Nanobody variants against a Lewinellaceae bacteriocin immunity protein

A loop aspartate stands out on this bacteriocin immunity protein from Lewinellaceae, offering a negative charge beside a patch of hydrophobic and aromatic side chains. The binder is a 126-residue nanobody. Structures and effects on binding all come from computer prediction, and none is measured.

Target sequence: MSINEILQAQFLEVVENQLRMDDPAETRLTLERLEQAGYSRQDSKKMISACVAVAIADTLSSNEPFDEARYIKNLNRLPDLPE

Starting nanobody: QVQLQESGGGLVMTGGSLRLSCAVSGRTDSVYFVAWFRQAPGKEREFVSGMMWFLYLIYSADSVKDRFTISRDKTKNTVYLQMNSLKPEDTAVYYCAAARRLILDPDVKPSDFDYWGQGTQVTVSS

Folding the sequences together gives this model.
Amino acid sequence: MSINEILQAQFLEVVENQLRMDDPAETRLTLERLEQAGYSRQDSKKMISACVAVAIADTLSSNEPFDEARYIKNLNRLPDLPE
Amino acid sequence: QVQLQESGGGLVMTGGSLRLSCAVSGRTDSVYFVAWFRQAPGKEREFVSGMMWFLYLIYSADSVKDRFTISRDKTKNTVYLQMNSLKPEDTAVYYCAAARRLILDPDVKPSDFDYWGQGTQVTVSS
């Protein structure tokens, strides 16, 4: 398994943890919205995990505090790609 | 200038449960990762479980991952370690630690952490 596949699995696990904890609630709401729009549950979780990946990458590159508002904004933009 | 205060340790029978708490105060906006370590007498401090402060990326040592659960309450700036099915080999001083950077390598080491609590004793008797 490649390093990229390991990281992708970790980001999906983050999505599962957020859903289990219902924190943020926007992750569950986004999943529901994407499923209602016709995306499979698996594809919906993959799209949400891309928002996780962007948030982690931004934190690594910027040394800025985590921006929860931006994360939620990116969730709301799905299926459009996160910024 | 981050302070960590552990609580919830004590004596428990084998098979029992404890919940440890770590209250994080001070410059909490600089905390990216919080973890629990433990140290038994005569042994080196070892990683137990840790999580990213804001996104629920979680790592746990293999020996505890099906028995211990890490979580947090962001309204209280507190991280919890729920310890179930405790065994005598879980006996140790448990330390909370905080890092000012992301940790993406699951081989989490004490040298990755900037701030440490004073520790809380957990004793598991048969």

Numbering runs sequentially along each chain, with no antibody scheme. At the start, the nanobody's R72 and K74 form salt bridges with that aspartate, target D23. CDR2 covers the neighboring patch, while CDR1 and CDR3 meet the target around T59. Each variant is compared with the parent sequence, the best design up to that point.

Y56N, in CDR2, is predicted to weaken binding. The tyrosine packs against target N17, M21 and D23 and hydrogen-bonds to D23. Asparagine keeps the backbone hydrogen bond to N17 and finds the D23 backbone, but packs only on M21. The shorter side chain probably covers too little of this surface, and the parent sequence stays.

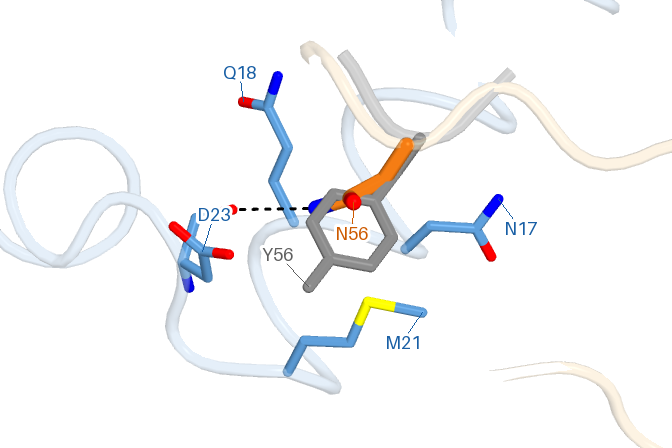
Y56N beside target N17, Q18, M21 and D23, with the old side chain gray, the new one orange and target residues blue. Here and below, any dashes link polar atoms that lie close in one sampled model; the discussion ignores those that don't recur across predictions.

The CDR2 variant L55V is expected to be a much weaker binder. Leucine rests against target I56, F66 and Y71, with a backbone hydrogen bond to Q18. Valine yields no reliable bound structure and is dropped. It is also hydrophobic, so the leucine's reach and shape may matter.

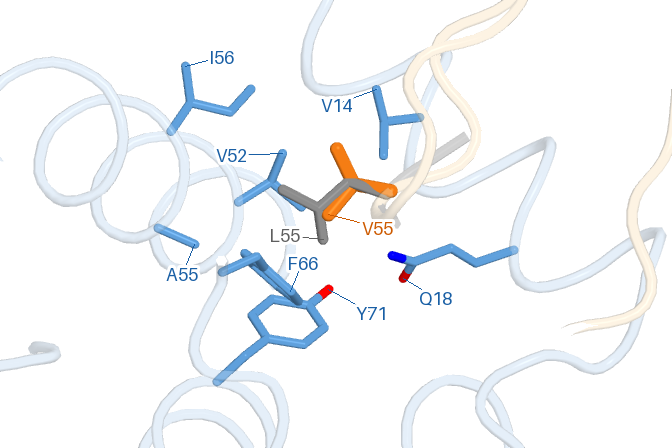
L55V among target V14, Q18, I56, F66 and Y71.

Together, D29I in CDR1 and L55N are computed to be strongly unfavorable. D29 only grazes target P65, whereas L55 sits in the hydrophobic patch. The complex cannot be modelled with confidence, and this variant alone cannot separate the two effects. Neither replacement is kept.

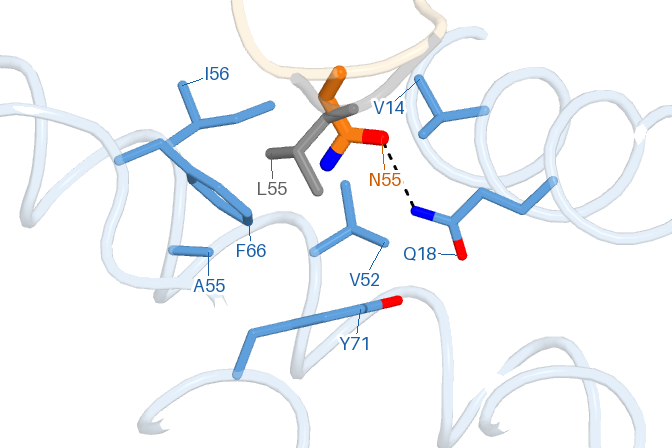
The L55N replacement of the pair, near target I56, F66 and Y71.

L55N by itself is predicted to bind far more weakly, again without a dependable placement, and is discarded. It is therefore enough to account for the previous result. Asparagine resembles leucine in outline, but its polar amide is probably a poor partner for target I56 and F66.

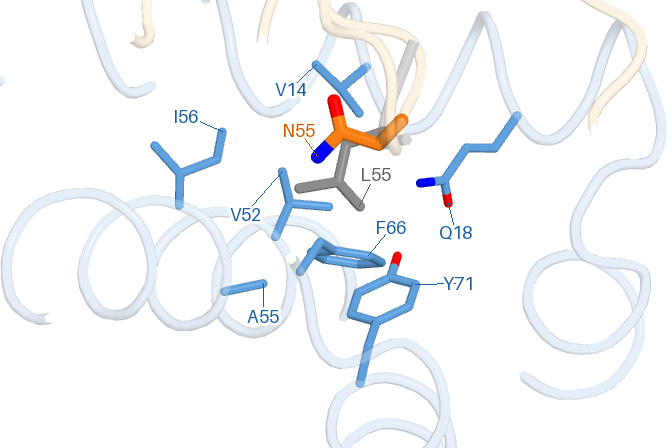
L55N with target Q18, I56, F66 and Y71.

L102T, in CDR3, is predicted to strengthen binding greatly. Leucine simply packs on target T59 and L60. Threonine keeps the L60 contact and hydrogen-bonds to T59, so its combination of methyl and hydroxyl seems to suit this partly polar spot. Nanobody D29 and M52 also gain packing on target P65 and T59, respectively. This variant becomes the parent sequence.

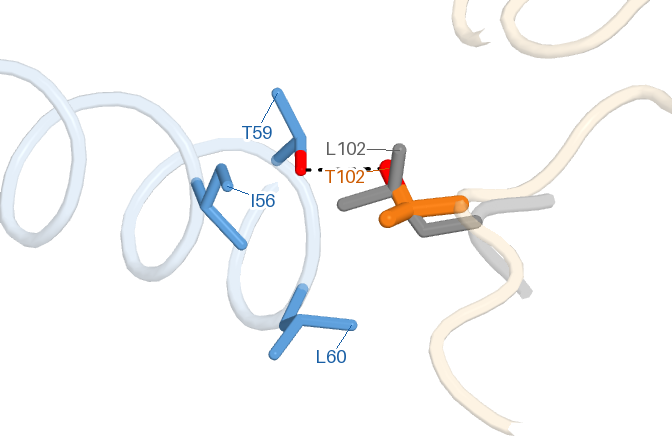
L102T next to target I56, T59 and L60.

In CDR2, L57R is predicted to be highly damaging. Leucine touches target V14, and arginine adds packing and a hydrogen bond with Q10. Elsewhere, however, nanobody R72 loses its salt bridge to D23, while M52 and L104 lose contact with target T59 and I56. Accommodating the long side chain may disturb the wider interface, and leucine stays.

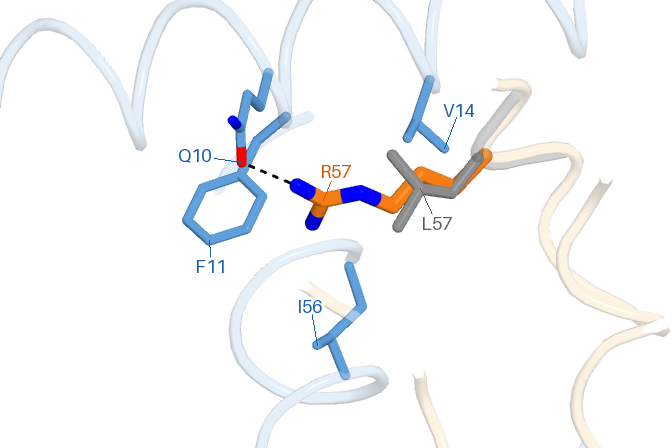
L57R facing target Q10, F11, V14 and I56.

A variant with L57W and K109R is expected to be a weaker binder. Tryptophan extends the leucine's V14 contact to target Q10, F11 and I56, but nanobody M52 comes off target T59. Position 109, in CDR3, has no lasting contact with either side chain. The pair is set aside.

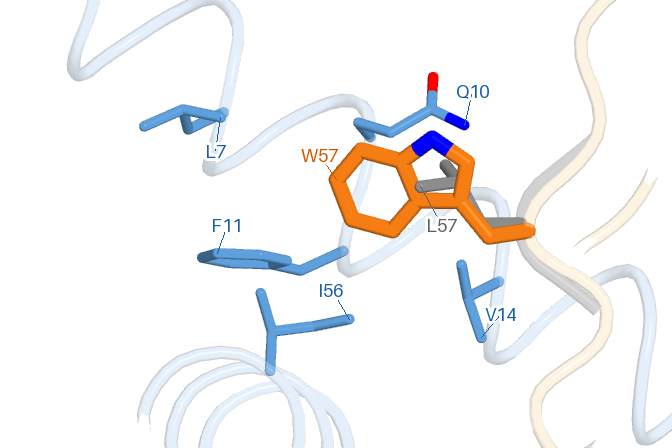
The L57W replacement of the pair, near target L7, Q10, F11, V14 and I56.

L104K, in CDR3, is predicted to weaken binding sharply. In this parent sequence the leucine lies on target I56 and L60, and lysine holds only L60. Nanobody L57 gains target Q10, while D29 loses P65. Trading hydrophobic packing for an unpaired charge is the likely cost, and the variant is not taken forward.

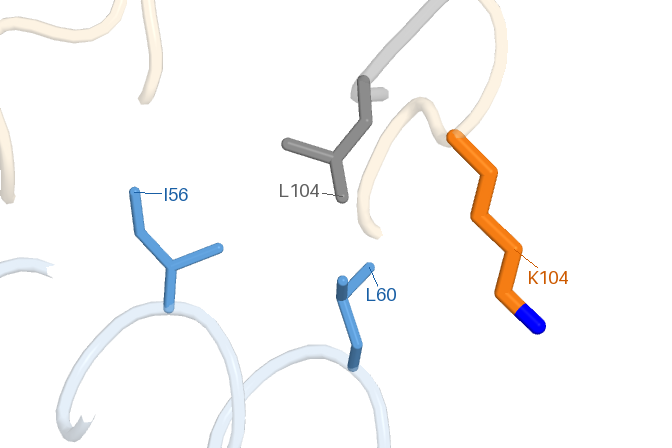
L104K alongside target I56 and L60.

On its own, L57W is computed to be unfavorable and is not kept. The tryptophan makes the same contacts as in the double variant, and nanobody M52 again loses target T59. K109R thus appears to have contributed little.

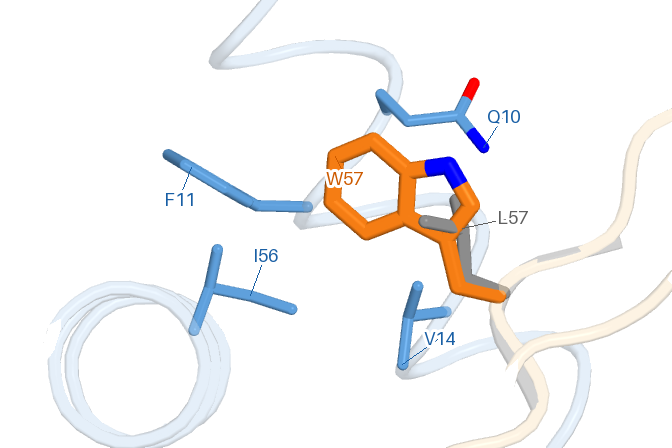
L57W against target Q10, F11, V14 and I56.

With L57F, the nanobody is predicted to bind much more weakly, so the parent sequence is unchanged. Phenylalanine reaches target Q10, F11, V14 and I56, as tryptophan does, with the same loss at nanobody M52. Bulk here seems to cost more than the added contacts return, although the contacts do not explain why the smaller ring fares worse.

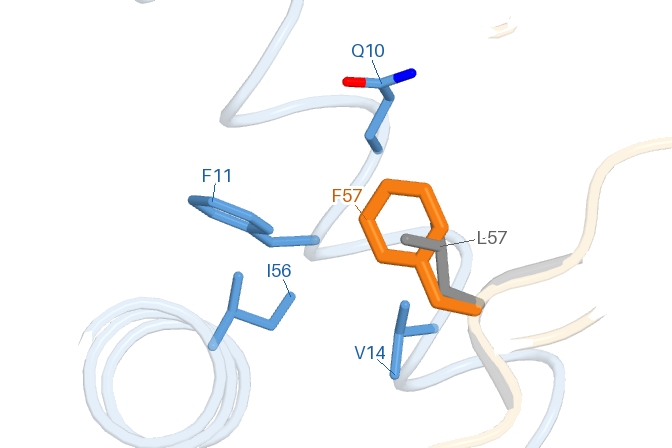
L57F against target Q10, F11, V14 and I56.

The combination of Y56K and L104K is predicted to be advantageous. K56 turns the tyrosine's hydrogen bond with target D23 into a salt bridge, keeping the N17 backbone bond and packing on Q18, M21 and D23. K104 gives up target I56 but packs on L60 and hydrogen-bonds to its backbone. The nanobody shifts, bringing its M51 and S71 onto target M21. Its D29 leaves target P65, and its Y32 exchanges contacts with T59 and E64 for packing on P65.

Since L104K alone is computed to be unfavorable, the gain plausibly comes from the new salt bridge or from the two lysines acting together, but Y56K is not tested separately. Both enter the parent sequence.

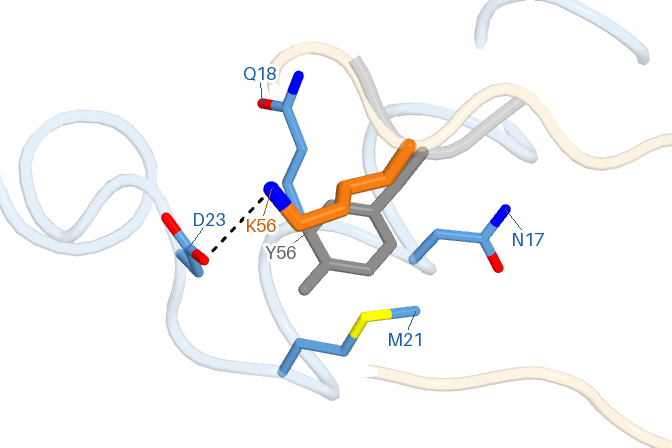
The Y56K replacement of the pair, with target N17, Q18, M21 and D23.

Y32K, in CDR1, is expected to give a stronger binder. The tyrosine now only packs on target P65. Lysine hydrogen-bonds to the T59 side chain and to the backbone of T59, S62 and E64. Carbonyl oxygens where a helix runs into a loop are natural partners for an ammonium group, which may explain the gain. Nanobody M52 regains target I56, and T102 regains its T59 hydrogen bond and L60 packing. The replacement is carried forward.

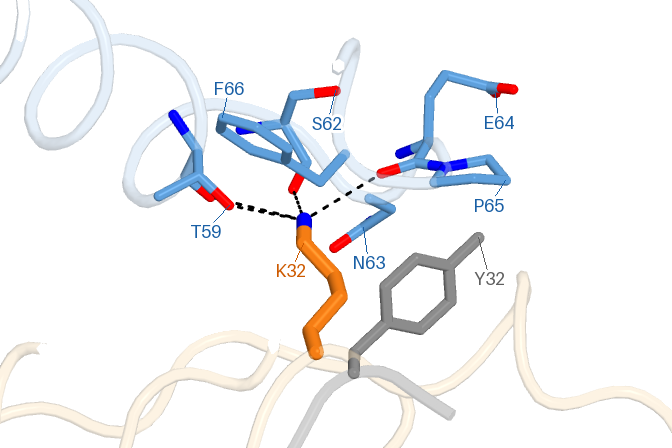
Y32K at target T59, S62, N63, E64, P65 and F66.

Restoring two starting residues with K56Y and T102L is computed to be very unfavorable. Y56 packs well but lacks the salt bridge to target D23. L102 still touches target T59 and L60 but cannot make the threonine's hydrogen bonds, and nanobody K32 also loses its bonds to T59. Added packing by nanobody M52 apparently does not compensate. The cost cannot be divided between the two replacements, and neither is kept.

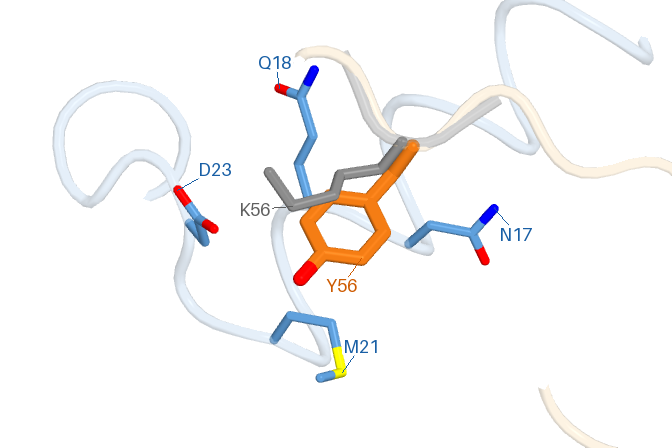
The K56Y replacement of the pair, beside target N17, Q18, M21 and D23.

L57Q is predicted to be tolerated, with essentially no change in binding. Leucine now touches target Q10 and V14, and glutamine keeps only V14. Alongside the earlier variants here, this suggests that modest size matters more than hydrophobicity. The parent sequence retains leucine.

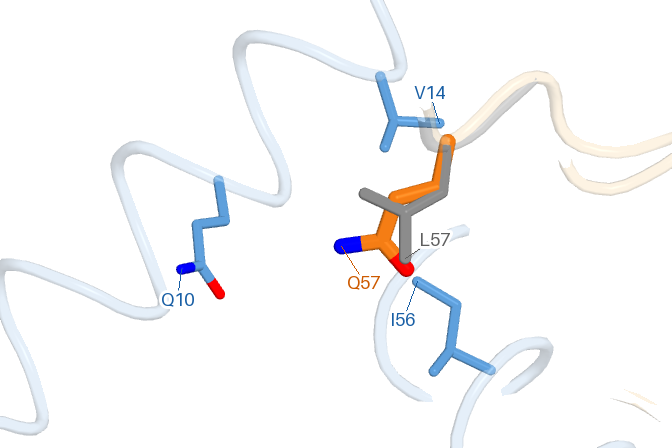
L57Q near target Q10, V14 and I56.

L55W is predicted to be severely damaging and is dropped. Leucine fits against target A55, I56, F66 and Y71, whereas tryptophan gives no trustworthy model of the complex. Smaller, polar and larger residues have now all fared badly here, which suggests a closely fitted hydrophobic pocket.

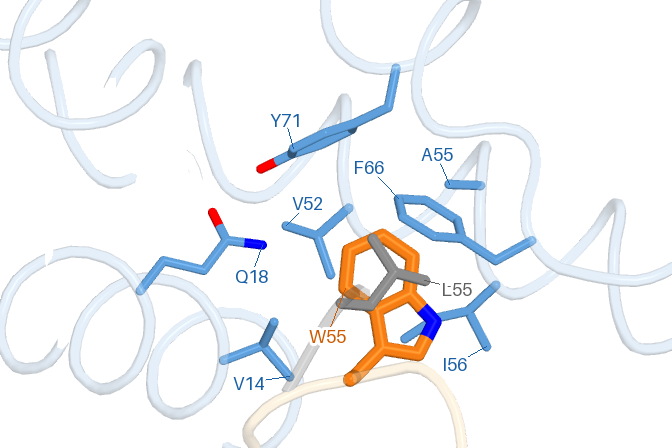
L55W among target Q18, A55, I56, F66 and Y71.

For F54L in CDR2, binding is predicted to be far weaker. Phenylalanine spans target P24, F66, E68 and Y71, and leucine reaches only F66 and E68. Nanobody L55 picks up target V14, but K32 loses its hydrogen bonds to T59 and S62. The broad ring may help hold the neighboring loops in position, and it stays.

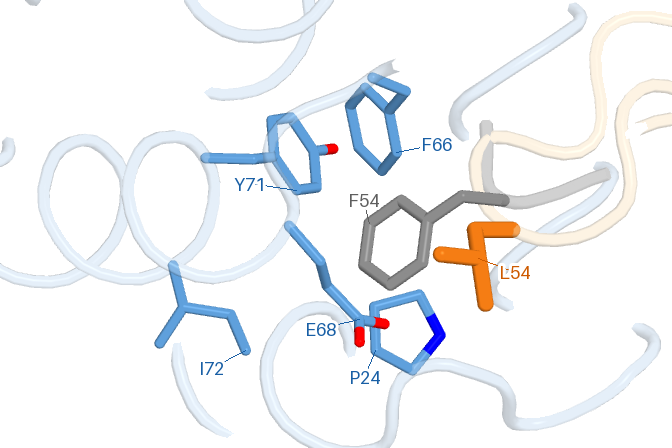
F54L with target P24, F66, E68, Y71 and I72.

A variant carrying M51V and K56R, both in CDR2, is expected to be a much weaker binder. Valine loses the methionine's contact with target M21. Arginine preserves the D23 salt bridge but no longer packs on Q18, and nanobody F54 loses target P24, E68 and Y71. Either replacement could be responsible, and both are left out.

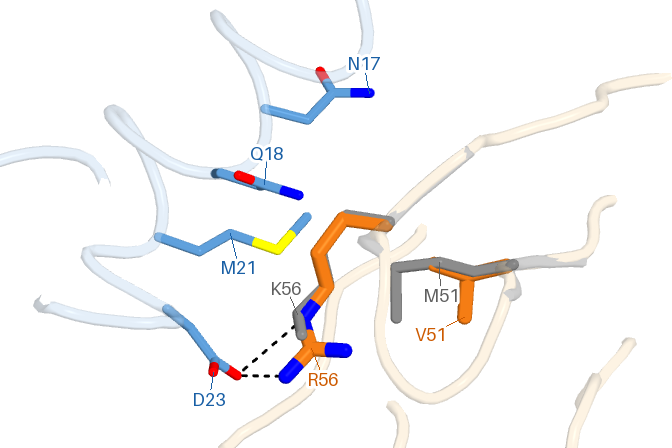
M51V and K56R near target N17, Q18, M21 and D23.

The best design overall carries Y32K, Y56K, L102T and L104K. Its interface is modelled with confidence, and it is predicted to bind far more tightly than the starting nanobody.

Final sequence: QVQLQESGGGLVMTGGSLRLSCAVSGRTDSVKFVAWFRQAPGKEREFVSGMMWFLKLIYSADSVKDRFTISRDKTKNTVYLQMNSLKPEDTAVYYCAAARRTIKDPDVKPSDFDYWGQGTQVTVSS

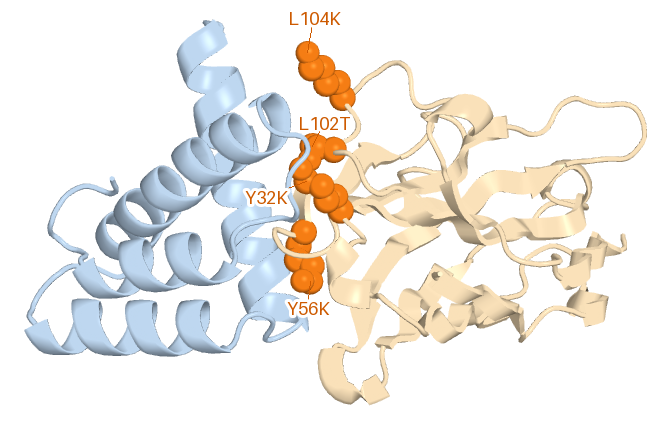
The final complex, with the target pale blue, the nanobody pale orange and side chains that differ from the start as orange spheres.

The predictions favor a closely fitted hydrophobic center, with nanobody L55 against target A55, I56, F66 and Y71, and the aromatic F54 beside it. Around this they favor polar partners: K32 for the backbone from target T59 to E64, the small hydroxyl-bearing T102 for T59, and K56 with R72 for D23. Support for K56 comes only from paired replacements, and K104 is favored only in its company. Position 57 is best kept moderate in size, as leucine or glutamine. The changes to avoid are resizing L55 or making it polar, removing the ring of F54, shortening position 56 to asparagine, and placing arginine or an aromatic at 57, even where it adds contacts.